Designing a minibinder for a phage head-tail connector protein

The target is a phage gp6-like head-tail connector protein, from a family that helps join a phage's head to its tail. Its sequence, possibly one domain of the protein, is: MIVPLADLKVHLRVDHDAEDWLITNIGLAAELRVRNWIGRPIYAAAEDLPPATDPRYNRYQMVADEAIIVAIMQLADRMYQQRSGEGDSQGDAVPPRTVRDLLSGYRVFFPAPEAGEGW

The binder is a helical protein of 92 residues, starting from: SKKFIKKSKKELKKAGKIEFFKLIRKHFIKYLIYNGLLYEIKNKKDLKKRFEEFLKKVGVKLSPKQYKMILLVLKEKLKSPFGRREAIREYQ

The site spans the target's helical stretch from W21 to N36, with neighbouring loops and the C-terminal W119. Nothing here is measured: structures and effects on binding all come from a model. Each variant is compared with the parent sequence, the best design up to that point.

What happens with K44R in binder helix 3 and L72K in helix 4?

Prediction: The variant ranks far lower, and the model cannot place it reliably. In the parent, K44 lies against target W119 and hydrogen-bonds to G118, backbone to backbone, while L72 rests on target A29. Burying a charge against alanine may be the problem, though neither mutation is tested alone.

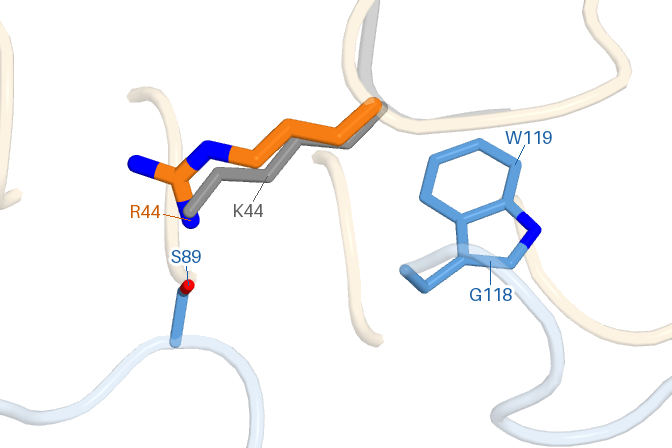
K44R overlaid on the parent's pose near target G118 and W119, with the old side chain gray, the new one orange and the target blue. Throughout, dashed lines are the polar contacts of just the one model drawn; some don't hold up in repeat predictions, and the text doesn't count them.

How do M69Q and E76K, both in helix 4, fare?

Prediction: A large predicted loss, with no dependable binding mode. M69 normally nestles among target W21, L22 and I26, and E76 forms a salt bridge with target R33. Glutamine probably suits that greasy patch poorly, and lysine would turn attraction to R33 into repulsion.

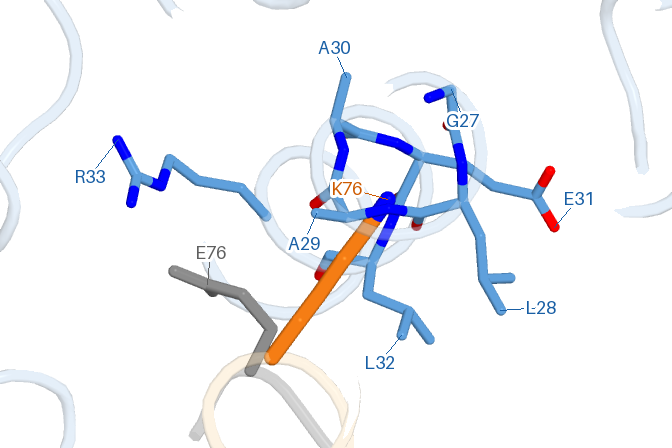
E76K overlaid on the parent's pose near target A29, L32 and R33.

What about replacing two helix 4 lysines, through K65N and K79S?

Prediction: The rank is about the same, so the parent stays. The mutations remove positive charges near target R83 and R33. N65 keeps contact with target W21 but leaves L22, and S79 still meets target W119. Reduced repulsion may offset reduced packing.

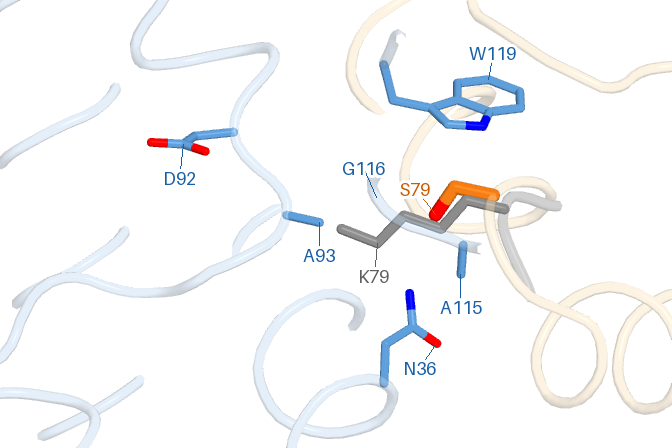
K79S near target N36 and W119.

Where do F21S, L47M, F82N and R89A leave the design?

Prediction: The predicted effect is neutral, and none is kept. S21 trades contact with target W21 for a hydrogen bond to N25, while M47 stays on target W119. N82 gives up phenylalanine's broad contact with target R35 and G39 to P41, and A89 loses hydrogen bonds to the backbone of target P55 and R56. Binder E76 loses its salt bridge to R33 as E86 gains one to target R35, which may compensate.

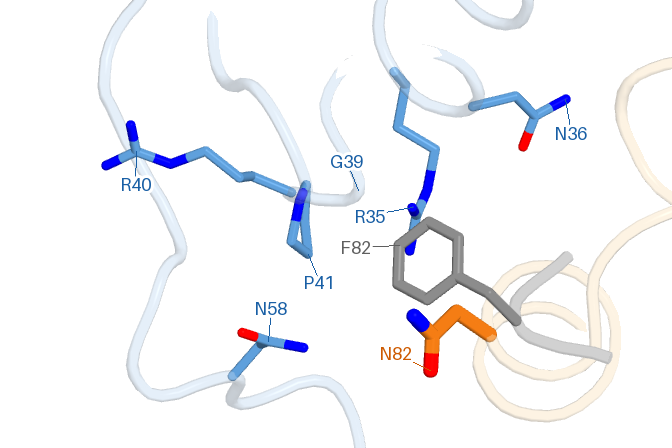
F82N near target R35, G39, R40 and P41.

What follows from E76W, K77Y, K79I and S80R, around the end of helix 4?

Prediction: This is a much poorer predicted binder, with no trustworthy docked structure. Tryptophan cannot pair with target R33 as glutamate does, and tyrosine adds bulk where K77 lies along target L32. Lost charge pairing and crowding are both plausible causes.

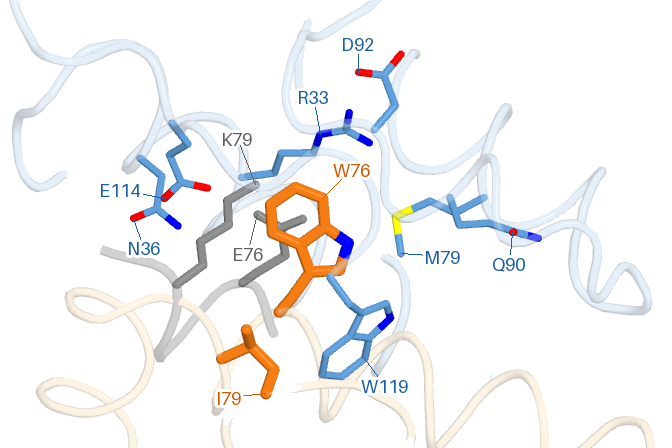
E76W and K79I near target R33, N36 and W119.

And if the mutations are F21D, Q66L, P81S and F82Y?

Prediction: The variant ranks far lower. D21 and L66 still touch target W21, Y82 keeps phenylalanine's contacts, and D21 and S81 add hydrogen bonds to target N25 and E114. Binder I18 slips off W21 and M69 off target I26, but the contacts do not readily explain so large a drop.

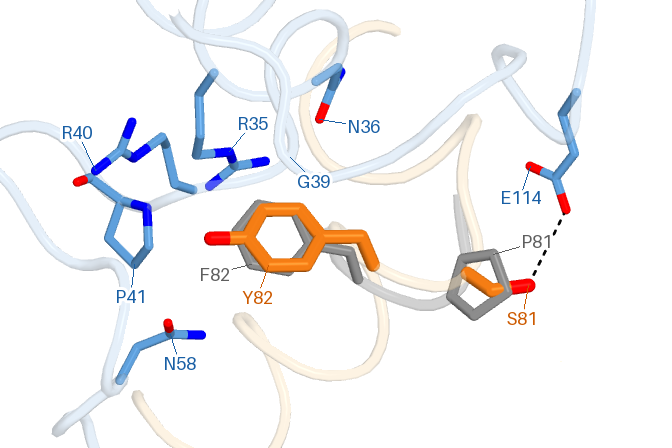
F82Y and P81S near target R35, P41 and E114.

How does the model judge L47Y, E76Y, K77T and S80Q?

Prediction: It finds the variant far less likely to bind, and settles on no clear arrangement. Tyrosines replace both the leucine against target W119 and the glutamate paired with target R33. An aromatic at 76 again looks ill suited, though the other mutations may contribute.

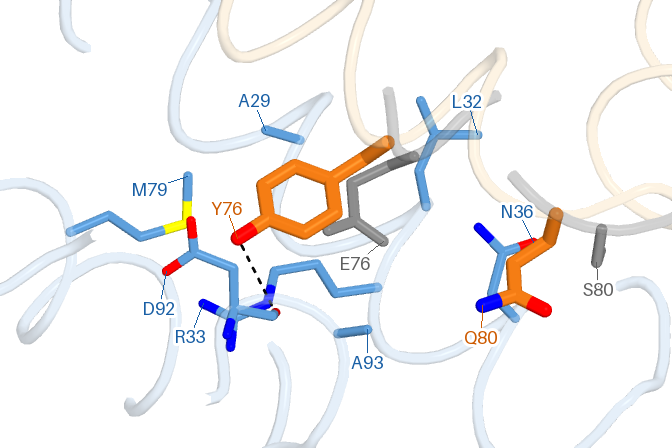
E76Y and S80Q near target L32, R33 and N36.

What do M69E and E76D do together?

Prediction: The predicted effect is strongly negative, and the binder's placement is uncertain. Aspartate retains the charge facing target R33, with a shorter reach. Glutamate at 69 seems the harsher change, bringing a charge to the hydrophobic patch at target W21, L22 and I26.

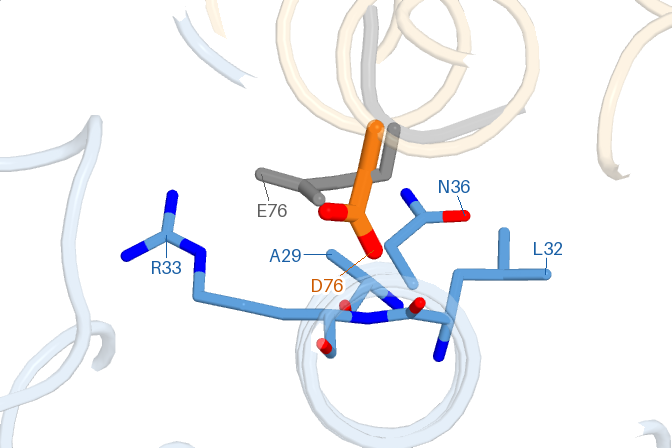
E76D overlaid on the parent's pose near target L32, R33 and N36.

Now consider K42F, in a loop, with K79F in helix 4. What changes?

Prediction: The variant ranks lower. Neither phenylalanine engages target W119: F42 finds no lasting partner, and F79 only grazes target N36. Binder I41 and K44 also lose W119, suggesting a loosened hold on the target's C-terminus.

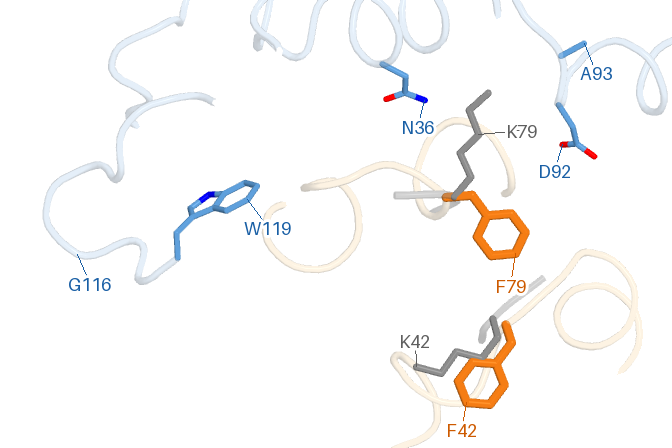
K79F and K42F near target N36 and W119.

What is the effect of K17E in helix 2 with K75R in helix 4?

Prediction: The variant ranks higher and becomes the parent sequence. E17 touches target W21, where lysine had no stable contact. R75 keeps lysine's packing against target W119 and adds a hydrogen bond to its backbone, while binder L78 joins in against W119. Arginine's longer reach may secure that terminus, although the mutations share the credit.

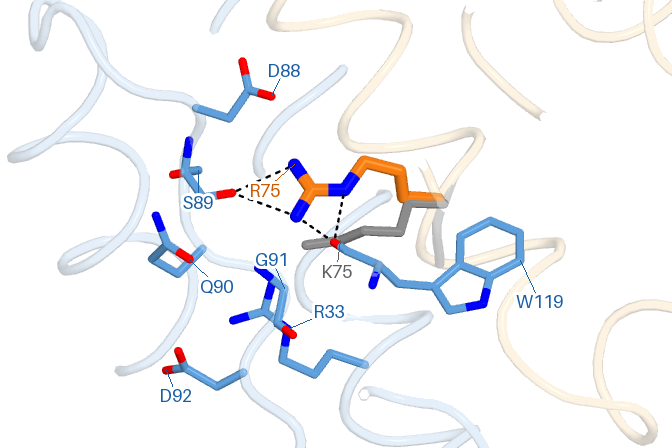
K75R near target R33, D88 and W119.

On this parent, what do L78F and G83S bring?

Prediction: There is no appreciable change in rank, and neither is retained. F78 meets target W119 as leucine does, and S83 only brushes target R35 and N36. Binder I41 and K42 lose contact with W119, so the larger ring may merely rearrange the packing.

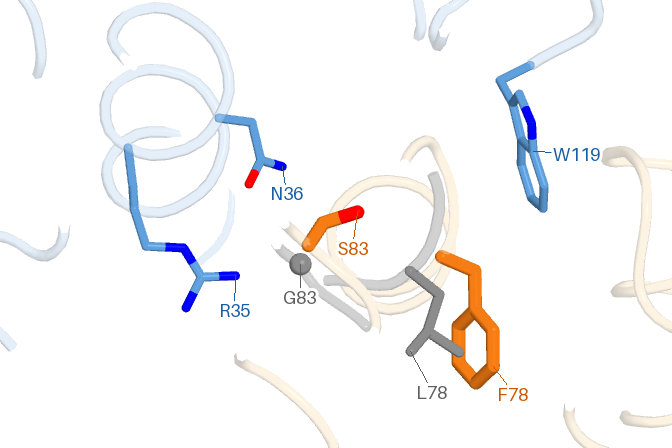
L78F and G83S near target R35, N36 and W119.

What of R25P in helix 2, with F82Q, E86Q and R89I in helix 5?

Prediction: A predicted loss. Proline removes arginine's hydrogen bond to target N25 and may distort helix 2, where I18 loses target W21. Q82 and Q86 scarcely reach target R35, while I89 rests on target P55 and R56. Since an earlier variant tolerates losing F82, proline is a reasonable suspect.

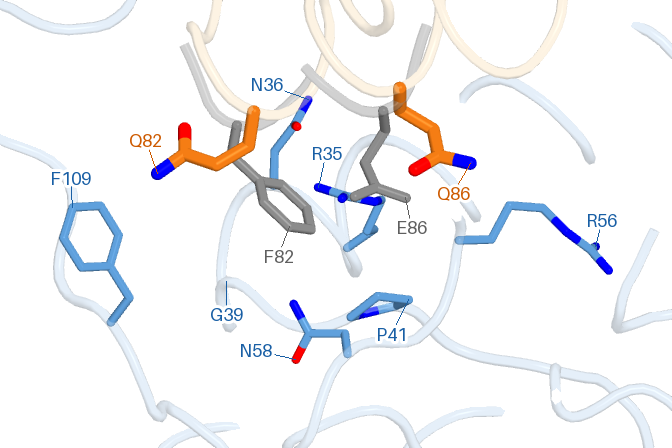
F82Q and E86Q near target R35, G39 and P41.

How does E76D fare when paired with K68A in helix 4?

Prediction: The variant is less likely to bind, by the model. A68 loses lysine's hydrogen bonds to the backbone of target Q82, G85 and G87. D76 keeps the salt bridge to target R33 but loses target A29 and a hydrogen bond to N36. Its ability to dock here points toward M69E in the earlier failure, although the parent differs.

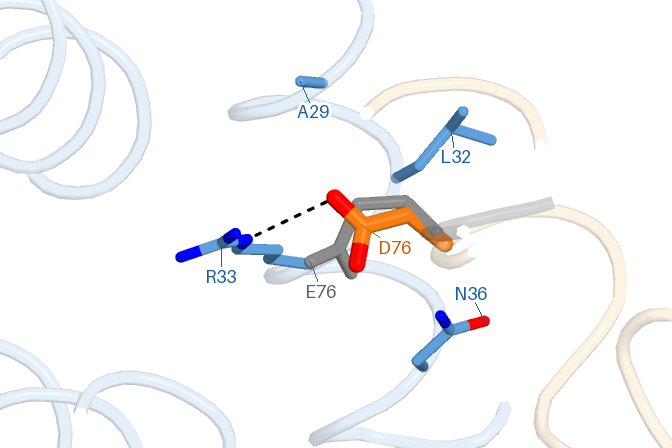
E76D near target A29, L32, R33 and N36.

What comes of L47M in helix 3 and R89T in helix 5?

Prediction: The rank barely moves, and the parent is kept. M47 preserves the contact with target W119, and T89 the one with target R56. Both positions appear to accept some variation.

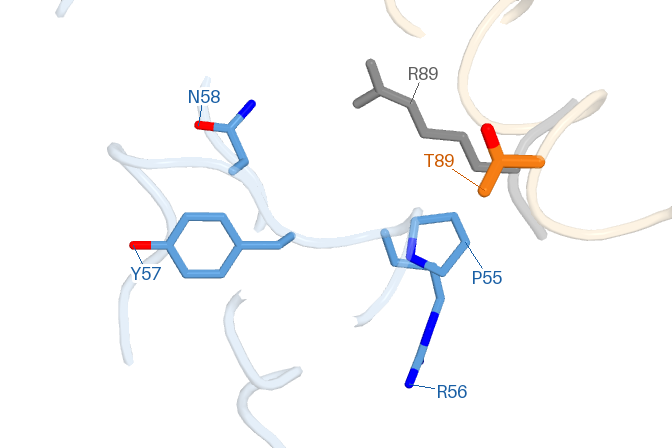
R89T near target P55 and R56.

What happens with I18K, L23V, L72F and the reversion R75K?

Prediction: This is a poorer predicted binder. K18 gives up isoleucine's contacts with target D20 and W21, V23 stays off the interface, and F72 keeps leucine's contacts with target A29 and M79. K75 loses the hydrogen bond to target W119, and binder E17 leaves W21. That fits a benefit from R75 without isolating it.

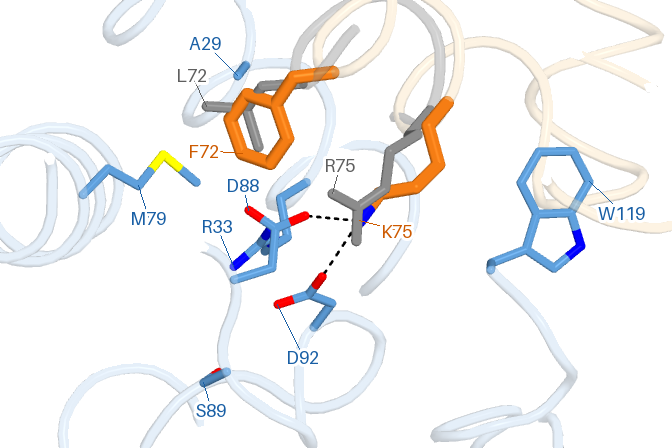
L72F and R75K near target A29, M79 and W119.

And what about I18K with K79Q, G83S and R89L?

Prediction: A predicted gain, and all four mutations are carried forward. Q79 removes a positive charge near target R33 and makes a backbone hydrogen bond with target W119. S83 now hydrogen-bonds to target N36, and L89 lies against target P55 as well as R56. These additions seem to outweigh K18 again leaving target D20 and W21, though no single mutation can claim the gain.

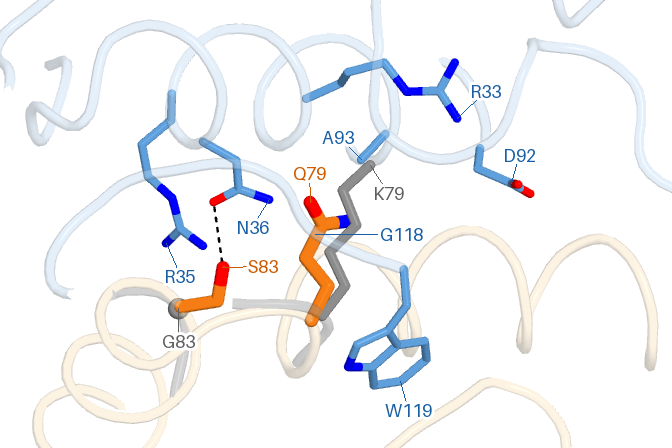
K79Q and G83S near target R33, N36 and W119.

This variant is the best overall. It carries K17E, I18K, K75R, K79Q, G83S and R89L, ranks far higher than the start, and has a confidently predicted interface. Its sequence is: SKKFIKKSKKELKKAGEKEFFKLIRKHFIKYLIYNGLLYEIKNKKDLKKRFEEFLKKVGVKLSPKQYKMILLVLREKLQSPFSRREAILEYQ

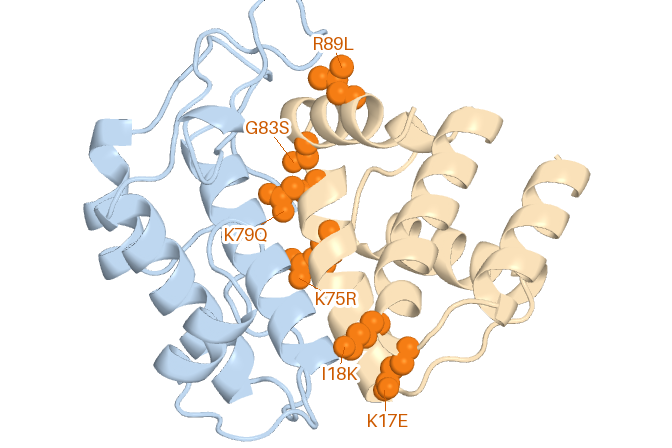
The final complex, with the target pale blue, the binder pale orange and side chains that differ from the start as orange spheres.

What, then, does this target want? With mutations always tested in groups, the lessons are inferences. The predictions favor a hydrophobic face on binder helix 4, with M69, L72 and V73 covering target W21 to A29. Beside it they favor glutamate at 76 for target R33 and N36, and lysine at 68 for the backbone around target Q82 and G85.

Around target W119, they favor packing from binder I41, K44 and L47, with hydrogen bonds from arginine at 75 and neutral, polar glutamine at 79. At the edges, the best design uses F21 on target W21, R25 on N25, F82 on the R35 to P41 stretch, S83 on N36 and L89 by P55, though 21, 82 and 89 can vary.

The predictions argue against polar or charged residues at binder 69, a charge at 72, lysine or aromatics at 76, bulky hydrophobic residues at 79, and proline at 25.